# Fitting a nanobody to a mixed aromatic and charged surface

This site poses a problem of mixed chemistry: tryptophans and aliphatic side chains lie among charged and polar groups, across strands and their adjoining loops. A binder must cover the greasy patches without taking water from polar groups that it cannot pair. The target was a DUF6193 family natural product biosynthesis protein from an unclassified Amycolatopsis, possibly a single domain of it.

Target sequence: MVLYPEVEAAGTLLAAFRDVLGPDVHLEEMPAWPGRNVVARGRDRSVDTVLGSEKRVFLLQFWARRIHYASGQTADLAAAAGAARDWVAGATPDAMRAAWPFARFGDWADACERGEGVEYMWQQYFAYRDRAPQLVPLRRFIELAMAEPRLRSRYPFTSHGTLGLRPAAEPSPSLGVWVTPGRDGGFRVRGPDREEVRVPDAEAAVARVVSLIG

Starting nanobody: QVQLQESGGGLVQAGGSLRLSCATSTHISSDYAIAWFRQAPGKEREFVAVLIVEADIKDYANSVKNRFTISRDNAKNTVYLQMNSLKPEDTAVYYCAAGNKAYFLRGFEDDFNWGQGTQVTVSS

This is the structural model for those sequences.
């Protein structure tokens, strides 16, 4: 069975989007996945759409100024194209939620629209520091880091109990600083040159991280 | 930081099959893409297959399409690459990588967490 008969008829997903939208929306392809992706692009916004391989789905990723705002999926080509058009034309997260509920614009999107993505992530880490298993060992570090302007201005991320920092909400390389809770209440702090030191507590870990990022 | 460990590589004759595993240290959420890449000696690393966990979206490099299948087992936190009809050209170190799905679509997989790799050798 053909999953995307309208895409086959048009030749590519981009051509299928063009058929729905007409000539007024800038459409391009990413180099990978030829024929199976389309990017709608505006001044500082874009929407990436790709086709699912095993079932009919259009997966959309919504971007503004290099920040990822939302994801969405739909089986309806016209809905995918319409949501992409509206976003690149400047629709607010509220307008997107109202018109295109499959596009999951949540609290992150609202925070990013206000320029508060870093603050949002620290608040999330703080809110879950006593409940999330990967954050509980970092609880005291999180509390102290949020009191330190030089750390709370950096975007936190964790993987499997290790905390890292990057400069901003925009995706970018890590600052190269990694904080891992150890046994006995101490921490291991790894710097950009891969040097790792053990420190006795969260206060020392914060001081070490500040010294490494400067 | 998600830790990844590949296994299942080895030596196989042309036409044979192997299944690679990528075990992750944590649950694979809908925010993730998990991808396989490979690198032969003296060549650049190339994309092989991806699973975008949201909606179970899969894609493959043209060179492996219809021969390789990516799949997952959520209970075991493991992603698999089933490789059938293997050719000598498939000889490479195979890596799994994991990160946010939106950034994979944009080609930002350098920021992903990468496994250490597993060697696959296909003899003629």
């Amino acid at each position: 069975m053909v999953l995307y008969p309208e895409v086959e008829a048009a030749g590519t997903l981009l051509a299928a989007f063009r058929d729905v939208l007409g000539p007024d929306v800038h459409l391009e392809e990413m180099p990978a996945w030829p024929g199976r992706n389309v990017v709608a692009r505006g001044r500082d916004r874009s929407v990436d759409t790709v086709l699912g391989s095993e079932k009919r789905v259009f997966l959309l990723q919504f971007w503004a100024r290099r920040i990822h705002y939302a994801s969405g999926q739909t089986a309806d080509l016209a809905a995918a194209a319409g949501a992409a058009r509206d976003w690149v034309a400047g629709a607010t997260p509220d307008a997107m939620r109202a018109a295109w509920p499959f596009a999951r614009f949540g609290d992150w999107a609202d925070a990013c629209e206000r320029g508060e993505g870093v603050e949002y992530m620290w608040q999330q880490y703080f809110a879950y520091r006593d409940r999330a298993p990967q954050l509980v060992p970092l609880r005291r570090f999180i509390e102290l880091a949020m009191a330190e302007p030089r750390l709370r201005s950096r975007y936190p991320f964790t993987s499997h109990g290790t905390l890292g920092l990057r400069p901003a909400a925009e995706p970018s390389p890590s600052l190269g600083v990694w904080v891992t809770p150890g046994r006995d209440g101490g921490f291991r702090v790894r710097g950009p040159d891969r040097e790792e030191v053990r420190v006795p507590d969260a206060e020392a870990a914060v001081a070490r991280v500040v010294s490494l990022i400067g | 930081q998600v830790q990844l460990q590949e296994s299942g590589g080895g030596l196989v004759q042309a036409g044979g099959s192997l299944r690679l595993s990528c075990a992750t240290s944590t649950h694979i959420s809908s925010d993730y893409a998990i991808a396989w890449f490979r690198q032969a000696p003296g060549k650049e690393r190339e994309f092989v297959a991806v699973l975008i966990v949201e909606a179970d979206i899969k894609d493959y490099a043209n060179s492996v399409k219809n021969r390789f299948t990516i799949s997952r087992d959520n209970a075991k936190n493991t992603v698999y690459l089933q490789m059938n009809s293997l050719k000598p050209e498939d000889t490479a170190v195979y890596y799994c990588a994991a990160g946010n799905k939106a950034y994979f679509l944009r080609g930002f997989e350098d920021d992903f967490n990468w496994g250490q790799g597993t060697q696959v050798t296909v003899s003629s």

All structures and outcomes here were computed, with each verdict resting on a prediction model's rating of the interface rather than on an experiment. Each variant was built on and compared with the baseline, the best design up to that point. Numbering is sequential along each chain, not an antibody scheme, and every replacement was in the binder.

## CDR2 and CDR3 across the site

The first variant was p.Val50Trp/p.Asp59Glu, in CDR2. Both original residues rested against target Trp33, and Asp59 also formed a salt bridge with target Arg36. The pair scored about level with the baseline and was not kept. Binder Trp50 still met the target's tryptophan and Glu59 preserved the bridge. Binder Phe47 gained contact with target Trp33 while binder positions 59 and 105 lost it, so gains and losses may have cancelled.

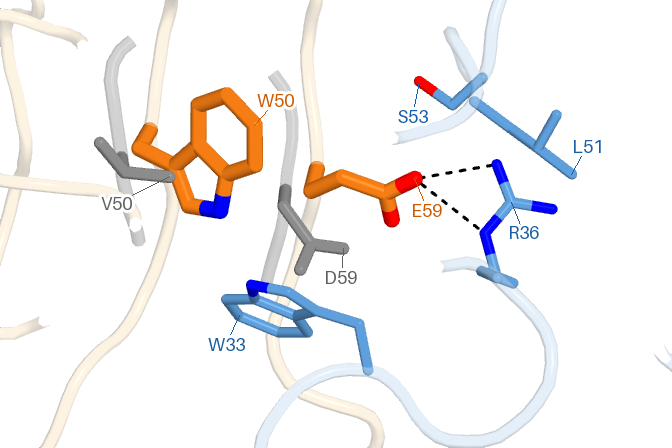
The p.Val50Trp/p.Asp59Glu replacements near target Trp33 and Arg36, with old side chains gray, new ones orange and target residues blue. The close-ups each come from a single predicted structure, whose polar contacts are dashed; a bond that most other predictions lack is treated as absent in the text.

In CDR3, p.Gly107Met added a side chain where glycine had made no lasting contact with the target. The replacement was computed to be unfavorable. Methionine found no steady partner either, while binder Leu105 picked up target Asn37 and Asp48, and binder Arg106 came near the like charge of target Arg41. Glycine may have allowed a loop shape that methionine disturbed.

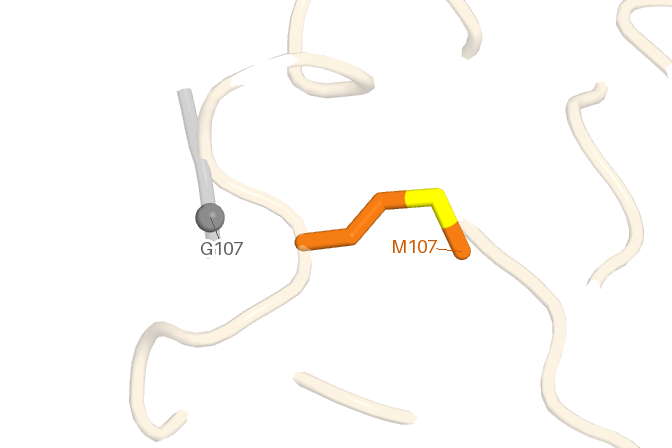
The p.Gly107Met replacement, with no target residue near enough to draw.

The variant p.Lys58Ser/p.Ala102Ile altered both loops. Lys58 had formed a salt bridge with target Glu54 and a backbone hydrogen bond to target Ser53, while Ala102 nestled against target Gln61, Trp63 and His68. It scored far below the baseline. The nanobody could no longer be placed reliably, leaving no new contacts to interpret. Crowding by the branched isoleucine and loss of the lysine's charge were both plausible causes.

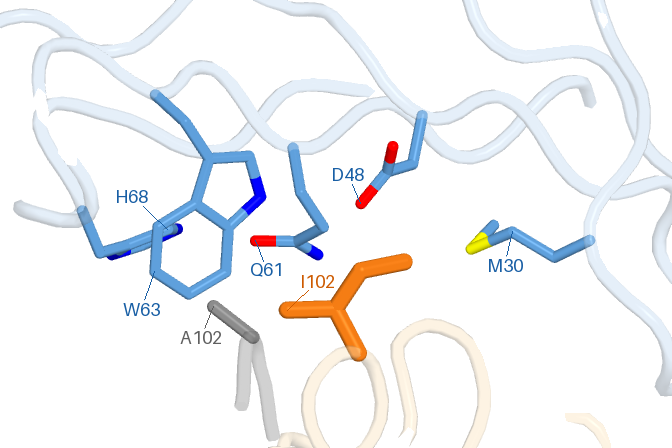
The p.Ala102Ile replacement among target Gln61, Trp63 and His68.

Next, p.Arg106His replaced an arginine that paired with target Asp48, hydrogen-bonded to target Ser46 and lay against target Trp63. This was predicted to destabilize the complex greatly, and no dependable binding arrangement emerged. Histidine is shorter and mostly uncharged at neutral pH, so it probably could not reproduce arginine's combination of reach, charge and hydrogen bonding.

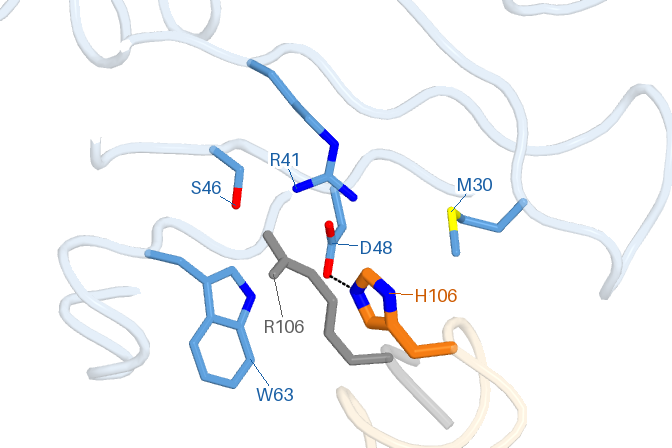
The p.Arg106His replacement with target Arg41, Ser46, Asp48 and Trp63.

With p.Asp59Ser/p.Tyr103Asp, the changes fell on the acid paired with target Arg36 and the ring lying against target Trp63 and Pro171. The variant was far inferior by the score. Binder Ser59 retained contact with target Trp33 but had no salt bridge, and binder Asp103 only grazed target Trp63. Either the missing charge pair or the missing aromatic surface could have been responsible.

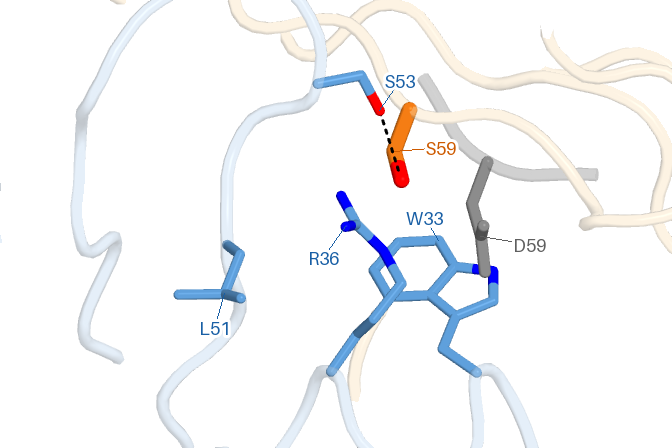
The p.Asp59Ser replacement beside target Trp33 and Arg36.

## Aromatic and aliphatic side chains of the loops

The replacement p.Phe108Tyr added a hydroxyl to a CDR3 ring that had no consistent target partner. The score was essentially unchanged, and the starting design remained the baseline. Tyrosine also stayed free of steady contact, which probably explained the indifference.

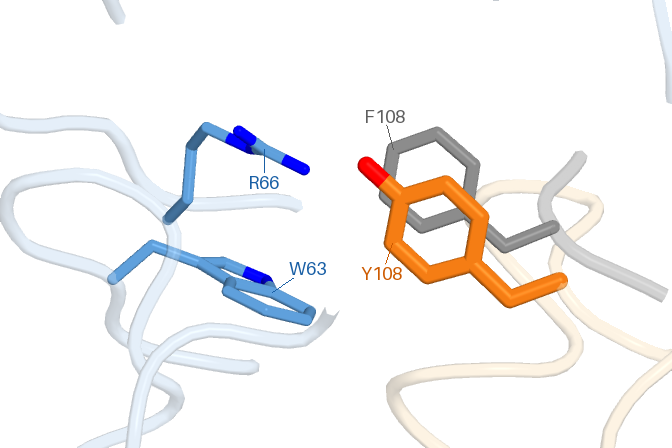
The p.Phe108Tyr replacement with target Trp63 and Arg66.

In CDR2, p.Ile57Ser exchanged a side chain that covered target Gly52, Val57 and Leu59 for a small polar one. It was computed to be strongly unfavorable. The model gave no trustworthy placement of the binder, suggesting that, in this sequence background, the isoleucine's nonpolar contacts helped seat the loop.

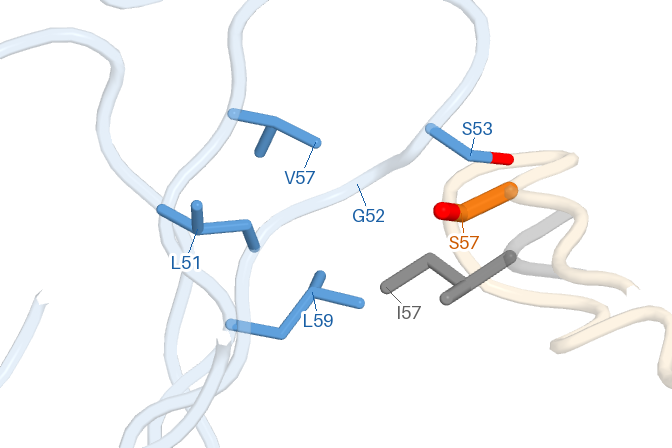
The p.Ile57Ser replacement near target Gly52, Val57 and Leu59.

The variant p.Phe104Trp enlarged a CDR3 ring that leaned on target Trp33. It scored below the baseline. The new tryptophan made no steady target contact, and neighboring binder Leu105 lost its own contact with target Trp33. The larger ring apparently did not fit where phenylalanine had.

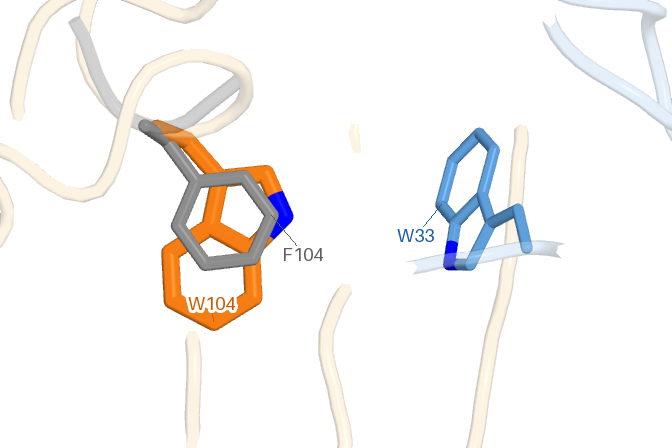
The p.Phe104Trp replacement and target Trp33.

Then p.Ile52Thr changed a CDR2 residue that touched target Leu59. The predicted result was a large destabilization, with the binder's position left uncertain. Threonine keeps isoleucine's branching but is smaller and more polar, so the loop may have needed nonpolar bulk here.

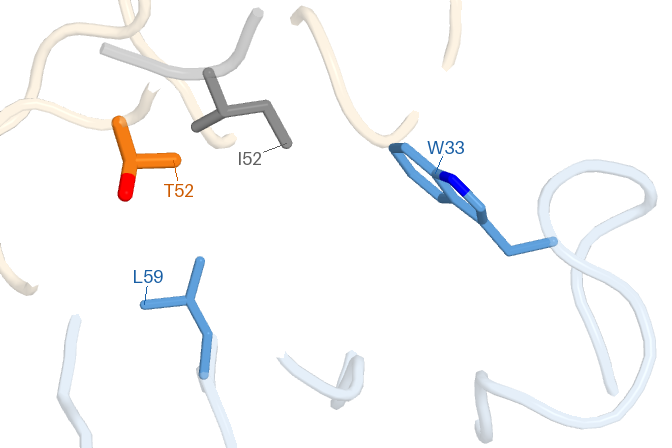
The p.Ile52Thr replacement with target Trp33 and Leu59.

## Charged positions around the interface

The variant p.Val53Leu/p.Asp59Glu/p.Lys101Val again spanned both loops. Val53 had no regular target contact, Asp59 met target Trp33 and Arg36, and Lys101 sat close to the similarly positive target Arg104. The combination was superior by the score and became the baseline. Binder Leu53 remained out of contact, Glu59 kept both the packing and the salt bridge, and Val101 just brushed target Leu59 and Gln61. Relief of charge repulsion was a plausible explanation, although none of these replacements was tested alone.

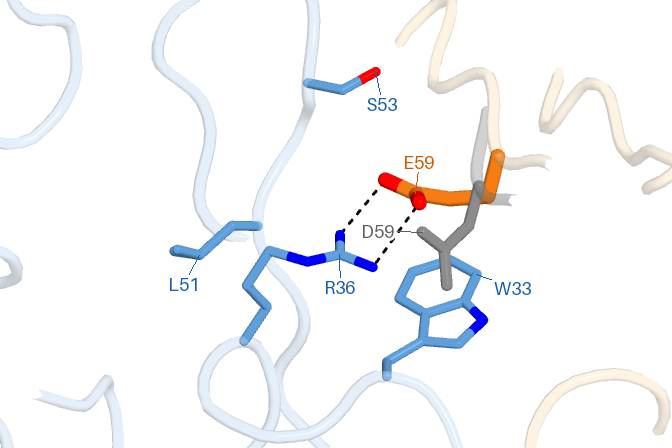
The p.Asp59Glu replacement next to target Trp33 and Arg36.

On that baseline, p.Asp111Asn neutralized a CDR3 aspartate with no steady hold on the target. It was predicted to stabilize the complex and was carried forward. Asparagine settled against target Pro171 and hydrogen-bonded to the backbone of target Ser172, perhaps because its amide can donate a hydrogen bond where a carboxylate cannot. Elsewhere, binder Phe108 reached target Trp63 and binder Gln1 bonded to target Tyr125, though binder Arg106 drew near target Arg41.

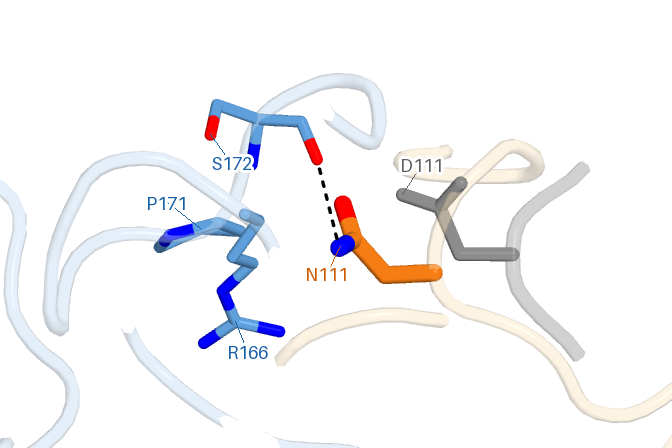
The p.Asp111Asn replacement with target Arg166, Pro171 and Ser172.

## Around the target's tryptophans

The variant p.Tyr103Asn/p.Leu105Tyr moved an aromatic ring along CDR3. In the baseline, Tyr103 touched target Trp63 and Pro171 and hydrogen-bonded to target Arg166, while Leu105 touched target Trp33 and Val50. The pair was computed to be highly unfavorable. Binder Tyr105 kept leucine's partners, but Asn103 scarcely reached target Trp63, and several framework contacts shifted. Loss of the ring at 103 was the likelier cause, as it also fitted the earlier aspartate variant, but neither variant isolated it.

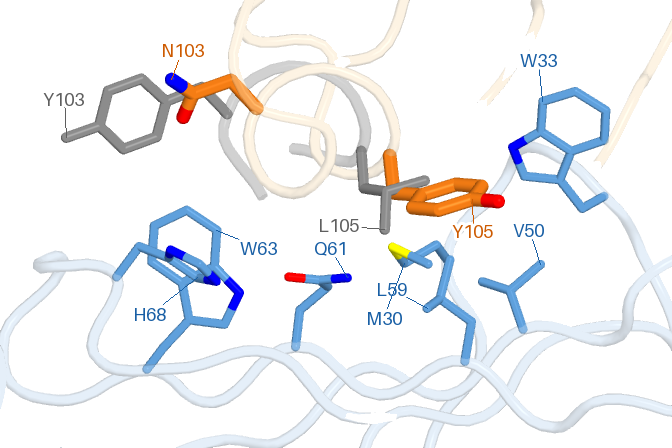
The p.Tyr103Asn/p.Leu105Tyr replacements amid target Trp33, Val50, Gln61 and Trp63.

In p.Ile57Val/p.Ala102Thr, the original isoleucine spanned target Trp33, Gly52, Val57 and Leu59, and the alanine met target Gln61, Trp63 and His68. This variant scored far below the baseline. Binder Val57 instead contacted target Val50 and Leu51, binder Thr102 lost target Gln61, and binder Tyr103 and Phe108 both came away from target Trp63. As with isoleucine earlier, a branched residue at 102 may have displaced CDR3, though the CDR2 change could also have contributed.

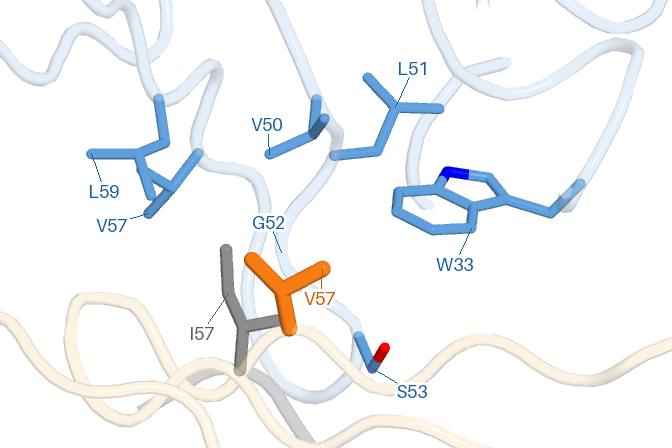
The p.Ile57Val replacement near target Val50, Leu51, Gly52 and Val57.

The replacement p.Val50Trp was then tried alone, at a valine that now only skimmed target Trp33. It was inferior by the score. The new ring did make fuller contact with target Trp33, so the contacts did not explain the result.

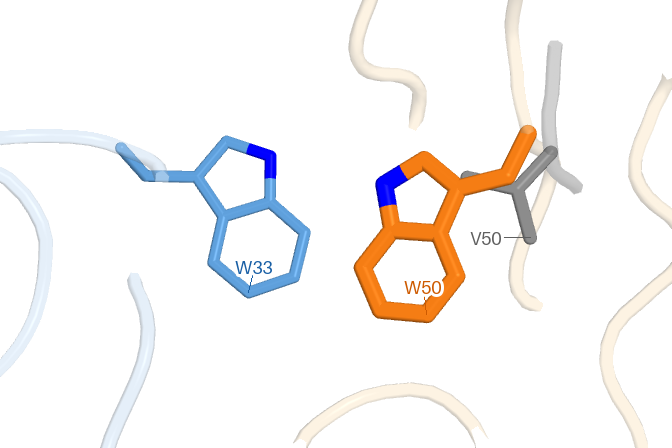
The p.Val50Trp replacement beside target Trp33.

With p.Leu105Arg, a charged residue took the place of a leucine lying against target Trp33 and Val50. The change was predicted to destabilize the complex severely. Arginine touched target Ala32 and Trp33 but not target Val50, and binder Gln1, Ala55 and Trp114 lost contacts too. A charge was probably costly to accommodate on this nonpolar patch.

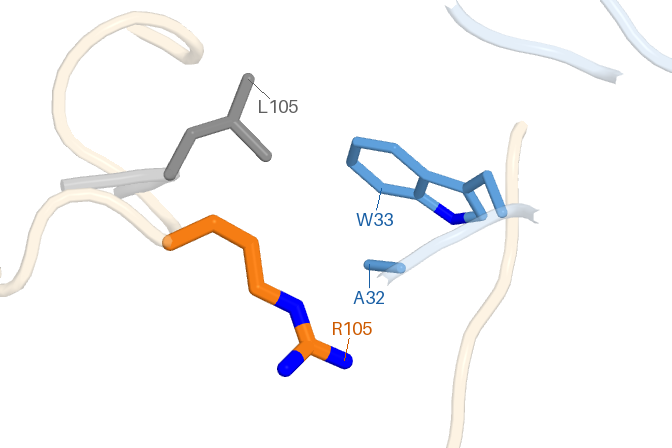
The p.Leu105Arg replacement near target Ala32 and Trp33, with the old binder laid onto the new pose.

The variant p.Ile57Ser/p.Phe108Tyr combined replacements previously tried separately. Ile57 covered target Trp33, Gly52, Val57 and Leu59, and Phe108 now rested on target Trp63 and Pro171. The pair scored above the baseline and was kept. Binder Ser57 hydrogen-bonded to the backbone of target Ser53, binder Tyr108 kept the ring's contacts, and binder Phe104 regained target Trp33, although binder Gln1 and Ala55 lost contacts. On the starting design, the serine had been strongly unfavorable and the tyrosine neutral. The intervening replacements may have secured the binder enough to trade packing for a hydrogen bond, but the gain could not be assigned to either change alone.

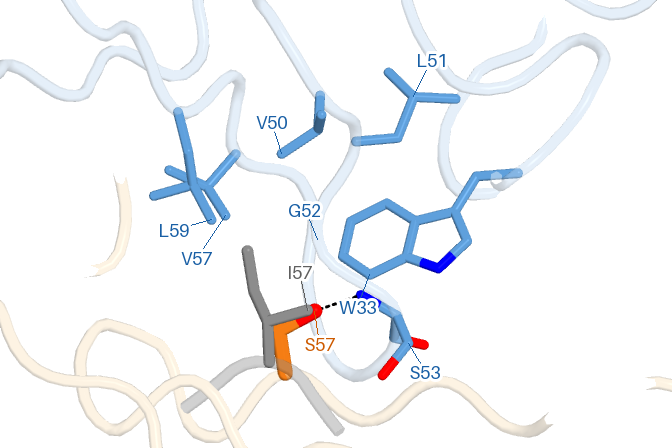
The p.Ile57Ser replacement with target Trp33, Gly52, Ser53 and Val57.

## The interface as a whole

That variant was the best overall and scored far above the start, with a confidently predicted interface. It carried p.Val53Leu/p.Ile57Ser/p.Asp59Glu/p.Lys101Val/p.Phe108Tyr/p.Asp111Asn.

Final nanobody: QVQLQESGGGLVQAGGSLRLSCATSTHISSDYAIAWFRQAPGKEREFVAVLILEADSKEYANSVKNRFTISRDNAKNTVYLQMNSLKPEDTAVYYCAAGNVAYFLRGYEDNFNWGQGTQVTVSS

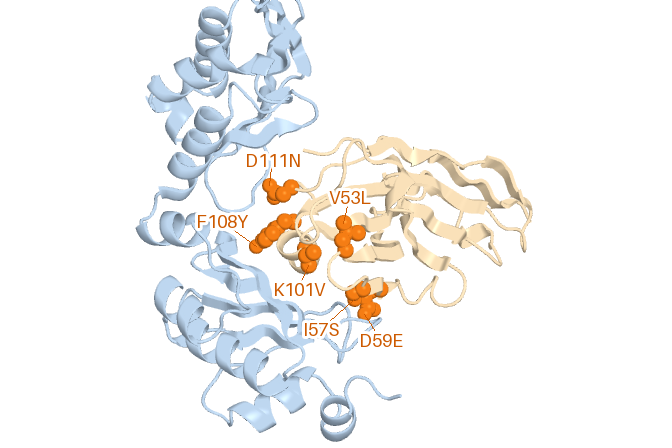
The whole final complex, with the target pale blue, the binder pale orange and side chains that differ from the start as orange spheres.

The predictions favored a CDR3 fitted closely around target Trp63, with a small Ala102, an aromatic Tyr103 and an Arg106 that reached target Asp48 and Ser46. Binder Asn111 and a ring at 108 extended this surface over target Pro171. Target Trp33 was best served by binder Phe104 and a nonpolar Leu105. In CDR2, the favored design kept nonpolar Ile52, the Lys58 backbone bond to target Ser53 and an acid at 59 facing target Arg36. Serine at binder position 57 was favored only in the later background, alongside Tyr108.

The predictions argued against extra bulk at binder positions 50, 104 and 107, a positive charge at 105, and shorter replacements for Ile52 or Arg106. More tentatively, because the evidence came from combined replacements, they favored avoiding branched residues at 102, loss of the ring at 103, and a positive charge at 101 beside target Arg104.